Engineer: The target is a CCA-adding enzyme C-terminal domain-containing protein from Cyanophyceae, possibly just one domain of it: MQLPDESLTRLRHLDTRNQVIQSRLPQCQSPSQIVQLLQNEDLYTLILVGVQSARNVRKSIWNYITKLSKIQSPINGNDLKKMGYKPGPQFKQILDRLLAATLDGEITTRPTAEAFLAEKFPVN

The starting binder is a nanobody: QVQLVESGGGLVQPGRSLRLSCAASGYLADYGRVAWYRQAPGKQRELVASIYNVGYIYYADSVKGRFTISRDNGKNTVYLQMNSLKPEDTAVYYCNVGYTEYWGQGTQVTVSS

Co-folded model of the target and the binder:
Amino acid sequence: MQLPDESLTRLRHLDTRNQVIQSRLPQCQSPSQIVQLLQNEDLYTLILVGVQSARNVRKSIWNYITKLSKIQSPINGNDLKKMGYKPGPQFKQILDRLLAATLDGEITTRPTAEAFLAEKFPVN
Amino acid sequence: QVQLVESGGGLVQPGRSLRLSCAASGYLADYGRVAWYRQAPGKQRELVASIYNVGYIYYADSVKGRFTISRDNGKNTVYLQMNSLKPEDTAVYYCNVGYTEYWGQGTQVTVSS
């Protein structure tokens, strides 16, 4: 009895994710928005949504799996520690912003990443 | 500072084509994003198309299938090929690179019978 209820909850969750991804993915204007939408989905969910989707959505999911998901910021968490940033919730916010700026072409090199940090997240 | 000079606009009939060009100062290859925007009278500037260095290209729904953005790093130029033009495409078109706050004068596109 508990197993059927949990299975139905998982199926409803998967169906919900499928509907959200299919409706929102075509509205993304930038690479960071695609990553924000898809980054917490496991590979099987992405494949299941892709096979149920129109070609444009499936292509975007494939681009995420093969390209966008592999992009990294020039500055990592250890670099932030060396620069004086404190670990904690702000750390994740900074790393997320660095990744988004890198995906969207605002950061292209390590020096542009450092300039971005100095402007948006100055260390006091 | 980057300087941007748009050209290629004009008055054309519906269904015709125009190719816009944007000359950029400096090295275009150093910019991680290039884009075209447009602004119709009384409206806010809107994004038309963009190319990201990660290989992603975006088009607004209103222009998908009709417009093509491209860049030629050797000529330091960004292009917008506009096919099947409609009166709704009438606007001043602006290019932008690297999220700069500087805008050129733009190039006027008028689509009218």

Where do they meet?

Analyst: On target helices bearing Pro31, Ile34, Ser60, Asn63, Leu68 and Thr102 to Asp104, and loops bearing Cys28 to Ser30, Ile71, Gly105 and Glu106. Every structure and outcome here is computed, and none comes from an experiment. Numbering is sequential along each chain, without an antibody scheme.

In the binder's CDR2, Tyr52 and Tyr56 both lie against target Ser30 and Pro31, hydrogen-bonding to the backbone of Gln29 and Cys28 respectively. Binder Val54 meets target Pro31, Leu68 and Ile71, while binder Tyr58 rests on target Gln29. From CDR3, Tyr99 bonds to the backbone of target Asp104.

Engineer: Each candidate makes replacements in the best binder so far, the reference. What happens with Asn53→Tyr and Tyr56→Trp?

Analyst: The candidate outperforms the starting design in silico and becomes the reference. Binder Asn53 only grazes the target, whereas tyrosine packs against target Gly105 and hydrogen-bonds to the Thr102 backbone. Binder Trp56 gives up the bond to target Cys28 but covers Gln29 to Pro31 and Ile34, and bonds to Ser60. The binder's Val54 backbone also gains a bond to target Asn63. Larger aromatics plausibly fill this surface better, though neither replacement can take the credit alone.

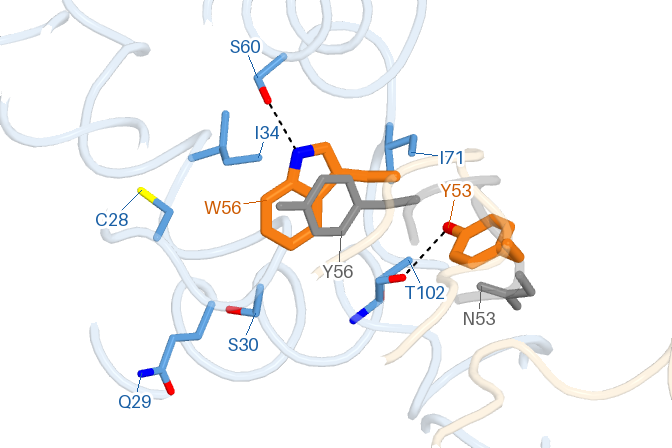
Asn53→Tyr and Tyr56→Trp near target Cys28, Ser60 and Thr102, with old side chains gray, new ones orange and target residues blue. Throughout, dashed lines are the polar contacts of just the one model drawn; the text follows the consensus of the predictions, so the two can differ.

Engineer: What about Tyr52→Trp with Tyr58→Asp?

Analyst: It underperforms the reference by a wide margin in silico, with no reliable placement on the target. Binder Tyr52 sits between target Pro31 and Asp104, where tryptophan may be too bulky, and aspartate removes the ring lying on target Gln29. Either could be responsible.

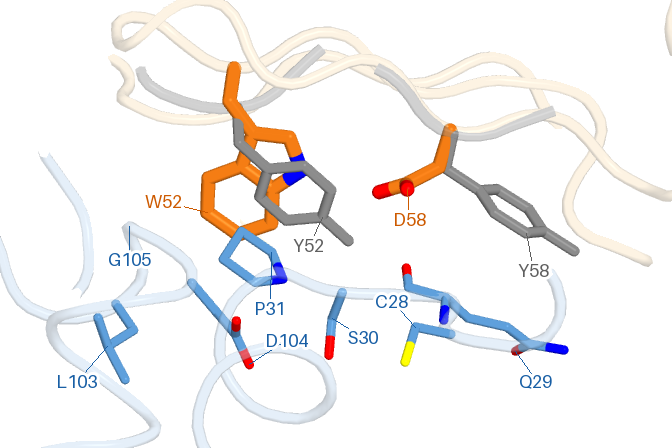
Tyr52→Trp and Tyr58→Asp laid onto the reference pose, near target Gln29, Pro31 and Asp104.

Engineer: And Arg33→Leu in CDR1, together with Tyr99→Phe?

Analyst: In silico this heavily underperforms, and its binding geometry is uncertain. Phenylalanine lacks the hydroxyl that lets binder Tyr99 bond to the target's Asp104 backbone. Binder Arg33 only brushes Asp104, but its charge may suit that acidic loop. The two effects cannot be separated.

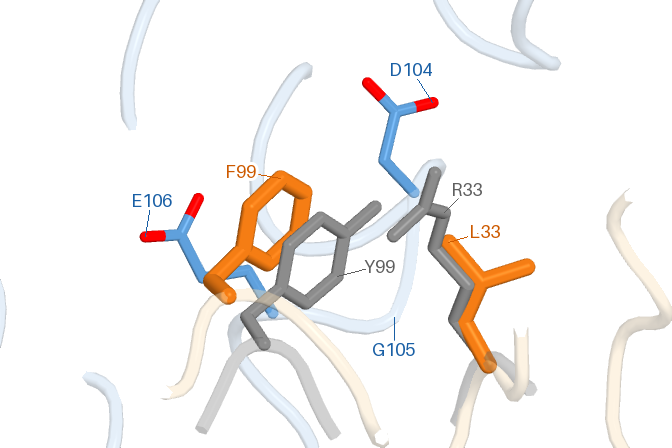
Arg33→Leu and Tyr99→Phe overlaid on the reference pose, beside target Asp104, Gly105 and Glu106.

Engineer: How does Tyr53→Ile fare?

Analyst: It underperforms the reference in silico. Isoleucine cannot make the tyrosine's bond to the target's Thr102 backbone, and it only skims Gly105 and Thr108. The bond from binder Val54 to target Asn63 goes too. This position seems to need both reach and a polar tip.

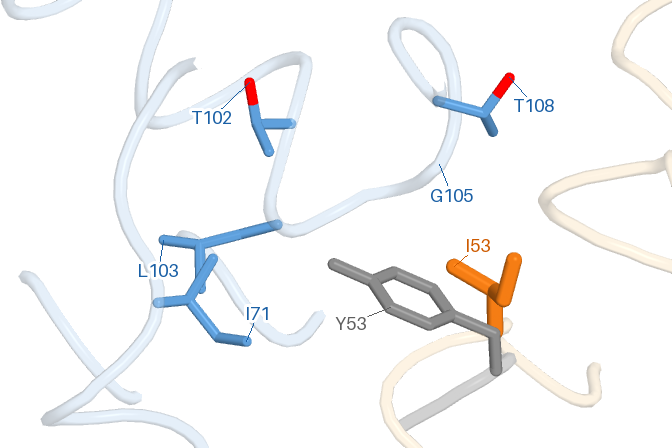
Tyr53→Ile with target Thr102, Gly105 and Thr108.

Engineer: What does Tyr99→Thr do?

Analyst: The candidate underperforms badly in silico. Tyrosine spans target Asp104 to Glu106, while threonine reaches only Glu106 and loses the backbone bond. Binder Trp56 picks up target Leu68, but binder residues 53, 54 and 56 lose their hydrogen bonds. That suggests Tyr99 helps position the whole interface.

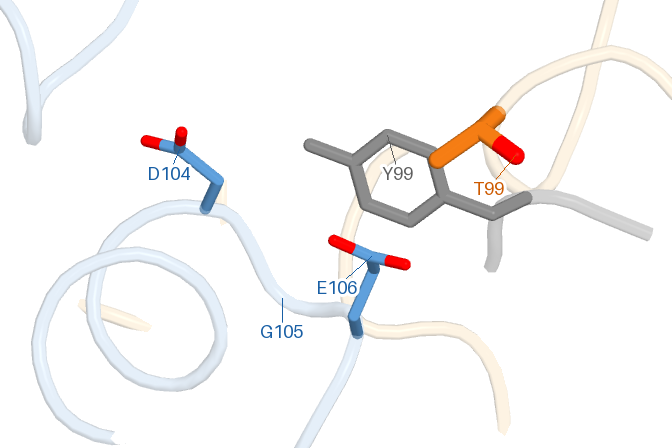
Tyr99→Thr beside target Asp104, Gly105 and Glu106.

Engineer: Suppose CDR1 takes Gly32→Gln and Arg33→Asn.

Analyst: That falls far behind, underperforming in silico without a trustworthy pose. Both original residues make only glancing contact near target Asp104, so lost packing explains little. Crowding at binder position 32 or the missing charge at 33 could matter.

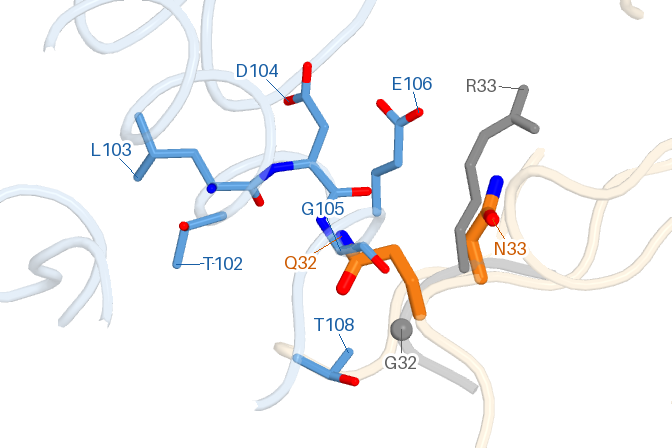
Gly32→Gln and Arg33→Asn laid onto the reference pose, near target Asp104, Gly105 and Thr108.

Engineer: And Gly32→Val alone?

Analyst: It greatly underperforms in silico. Valine packs against target Gly105, which glycine only skirts, but binder Tyr52 loses hold of target Gln29 and Ser30, and binder Tyr53 loses its bond to target Thr102. The added side chain probably nudges CDR2 out of position.

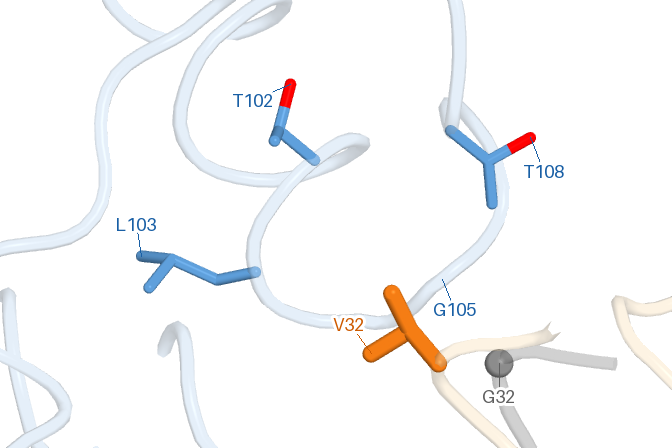
Gly32→Val near target Thr102, Gly105 and Thr108.

Engineer: What comes of Tyr58→Trp with Tyr99→Ile?

Analyst: The pair underperforms severely in silico. Binder Trp58 rests on target Gln29 just as tyrosine does, while binder Ile99 keeps only target Glu106. Binder Tyr53 slips off target Thr102 and Gly105, and binder Val54 loses its bond to target Asn63. The resemblance to Tyr99→Thr points toward position 99, without clearing the tryptophan.

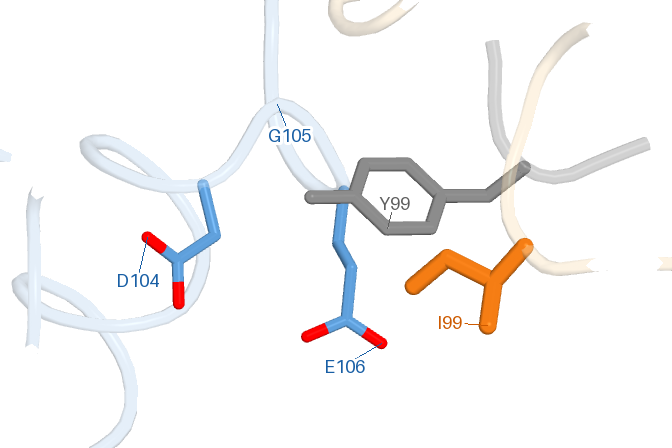
Tyr99→Ile against target Asp104, Gly105 and Glu106.

Engineer: How about Gly55→Met, within CDR2?

Analyst: In silico, it underperforms by a large margin. Glycine scarcely meets target Asn63, and methionine adds only a faint contact with Lys67, so the contacts do not explain the drop. The loop may need a backbone shape that glycine adopts most easily.

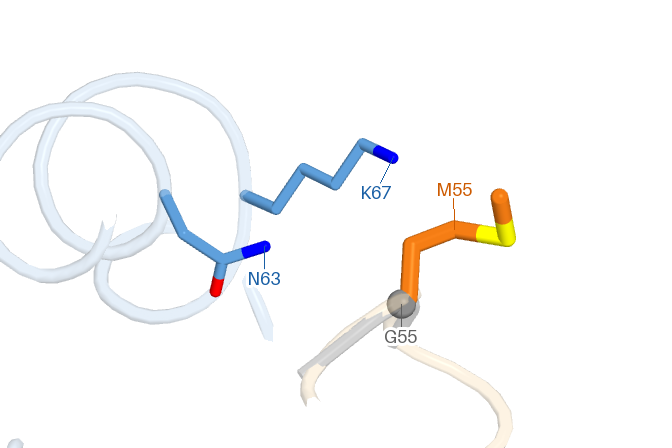
Gly55→Met near target Asn63 and Lys67.

Engineer: And Gly55→Pro combined with Tyr58→Gln?

Analyst: This strongly underperforms in silico, and no dependable complex emerges. Proline restricts the binder's backbone where glycine leaves it free, and glutamine takes away the flat ring against target Gln29. Their shares are unknown.

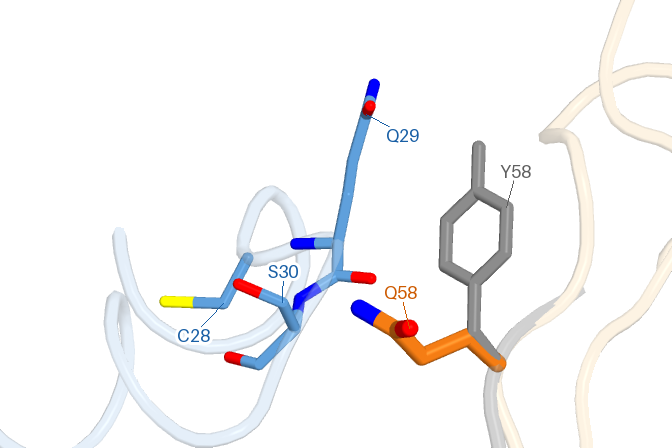
Tyr58→Gln overlaid on the reference pose, by target Cys28, Gln29 and Ser30.

Engineer: What is the outcome of Tyr99→Arg?

Analyst: It underperforms steeply in silico. Arginine forms a salt bridge with target Glu106 but abandons the tyrosine's contacts with Asp104 and Gly105. Binder Tyr53 again comes away from the target, and binder Val54 loses its backbone bond. Matching the charge apparently cannot replace the ring's fit and hydrogen bond.

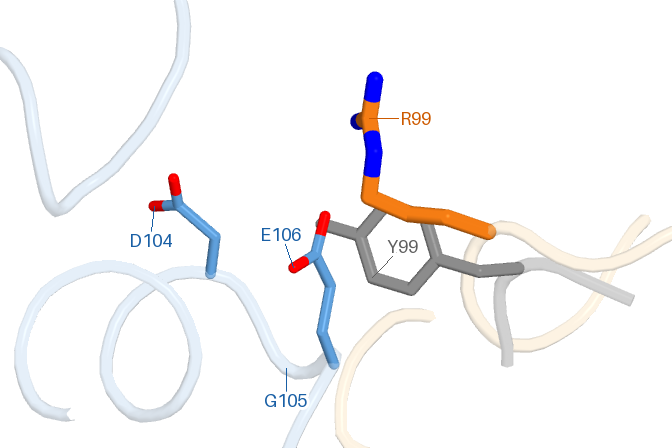
Tyr99→Arg with target Asp104, Gly105 and Glu106.

Engineer: Where does Gly32→His land?

Analyst: Far below the reference, which it underperforms in silico. Histidine packs against target Thr108, where glycine hardly registers, yet binder Tyr52 and Tyr53 lose the same contacts as with valine. Such different side chains causing the same disruption suggest there is little room here.

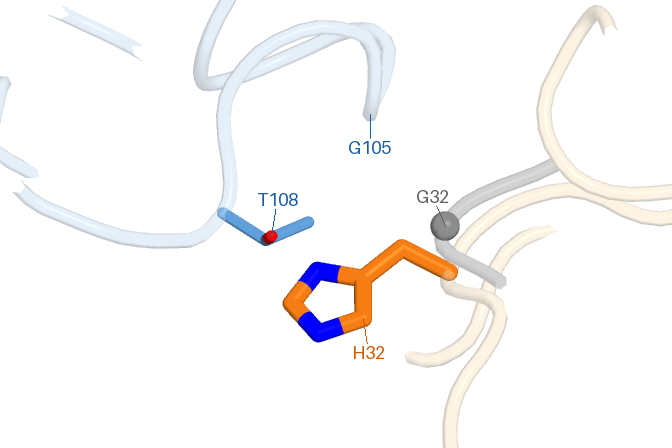
Gly32→His near target Gly105 and Thr108.

Engineer: What about Tyr52→Val?

Analyst: The replacement underperforms sharply in silico. Valine retains target Pro31 and Asp104 but does not reach Gln29 or Ser30. Binder Val54 also loses target Pro31, Leu68 and its bond to Asn63, so the tyrosine's bulk may help seat neighboring CDR2 residues.

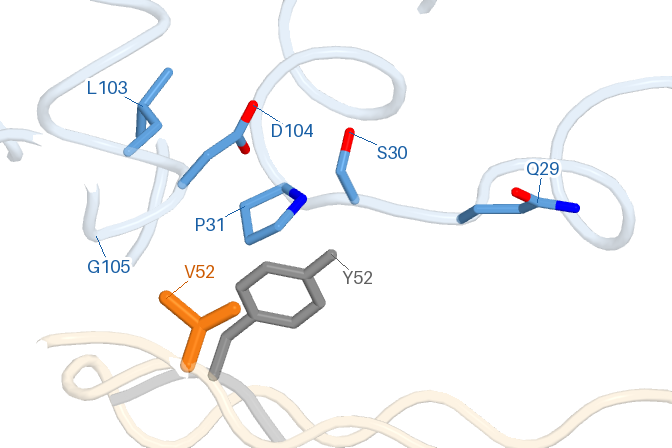
Tyr52→Val among target Gln29, Ser30, Pro31 and Asp104.

Engineer: And Tyr58→Glu plus Tyr99→Gly?

Analyst: Together they underperform drastically in silico, leaving the pose unresolved. The binder loses the rings that meet target Gln29 and the Asp104 loop. The other results at position 99 make glycine a likely cause, though glutamate may contribute.

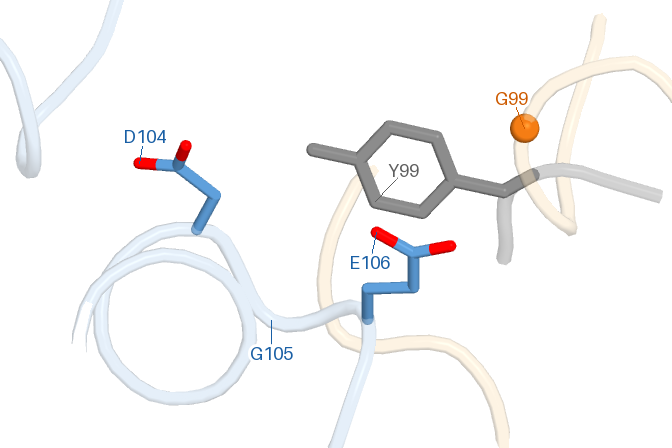
Tyr99→Gly laid onto the reference pose, beside target Asp104, Gly105 and Glu106.

Engineer: How do Tyr52→Ser and Val54→Ile perform?

Analyst: This candidate substantially underperforms in silico and has no convincing docked position. Serine is probably too small to bridge target Pro31 and Asp104 as tyrosine does. Isoleucine adds bulk where valine meets target Pro31 and Leu68, but its own effect is not isolated.

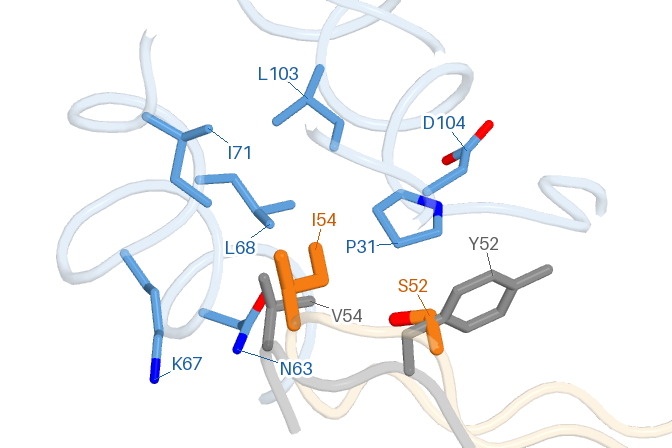
Tyr52→Ser and Val54→Ile overlaid on the reference pose, near target Pro31, Leu68 and Asp104.

Engineer: What happens with Trp56→Gln and Tyr58→His?

Analyst: The result underperforms by a long way in silico, with no well-defined binding mode. Glutamine can hydrogen-bond but lacks the broad face that binder Trp56 lays over target Gln29 to Pro31 and Ile34. Histidine offers target Gln29 a smaller ring. Reduced packing is a plausible cause, from either replacement or both.

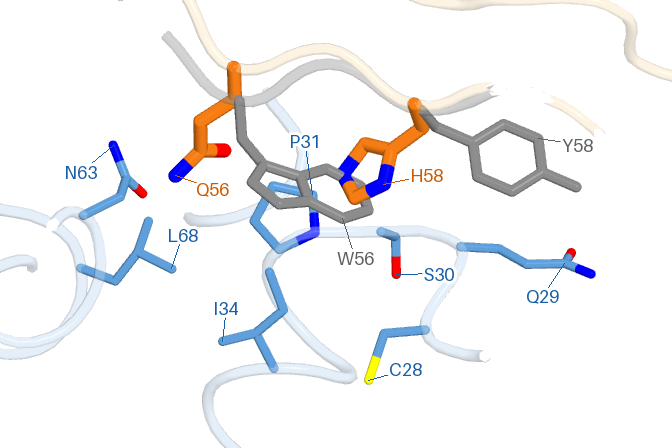
Trp56→Gln and Tyr58→His laid onto the reference pose, near target Gln29, Pro31 and Ile34.

Engineer: And Val54→Thr?

Analyst: It outperforms the reference in silico and is carried forward. Threonine keeps valine's packing on target Leu68 and the backbone bond to Asn63, while letting go of Pro31. Binder Tyr53 gains target Ile71 and binder Trp56 gains target Asn63, although binder Tyr52 loses target Ser30 and its bond to Gln29. A similarly shaped but more polar residue may let the loop settle better, though the contacts alone leave the reason open.

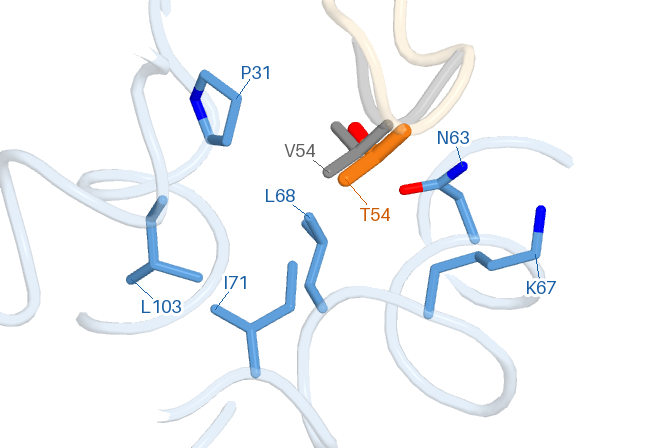
Val54→Thr among target Pro31, Asn63, Leu68 and Ile71.

Engineer: Which design is best overall?

Analyst: The one carrying Asn53→Tyr, Val54→Thr and Tyr56→Trp. It far outperforms the start in silico, and its interface is predicted with confidence: QVQLVESGGGLVQPGRSLRLSCAASGYLADYGRVAWYRQAPGKQRELVASIYYTGWIYYADSVKGRFTISRDNGKNTVYLQMNSLKPEDTAVYYCNVGYTEYWGQGTQVTVSS

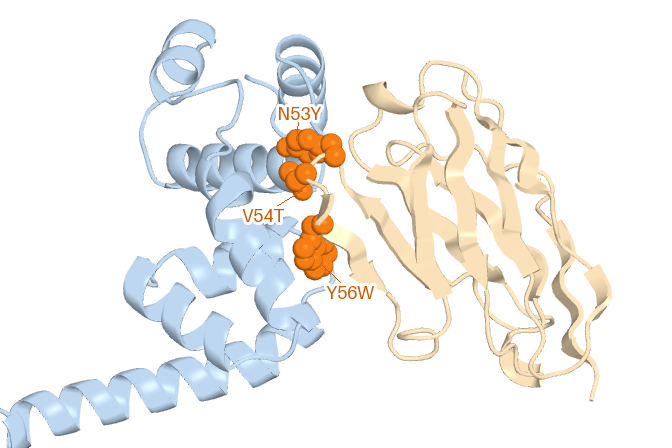
The final complex, with the target pale blue, the binder pale orange and side chains that differ from the start as orange spheres.

Engineer: So what does this target want from a binder?

Analyst: The predictions favor aromatic side chains that cover its surface and hydrogen-bond to it. Binder Tyr99 and Tyr53 bond to the backbone of target Asp104 and Thr102, and both pack against Gly105. Binder Trp56 covers the target's Pro31 patch and bonds to Ser60. Binder Tyr52 bridges target Pro31 and Asp104, and its bulk seems to matter more than its bond to Gln29, which the best design lacks. At binder position 54, compact threonine is favored beside target Asn63 and Leu68.

The predictions also favor keeping binder Gly32 and Gly55. Binder Tyr58, against target Gln29, and Arg33 are sensible to retain, with less certainty because neither is replaced alone. What they disfavor is adding side chains at those glycines, swapping the tyrosines at 52, 53 or 99 for smaller nonaromatic residues, or trading Tyr99 for a salt bridge.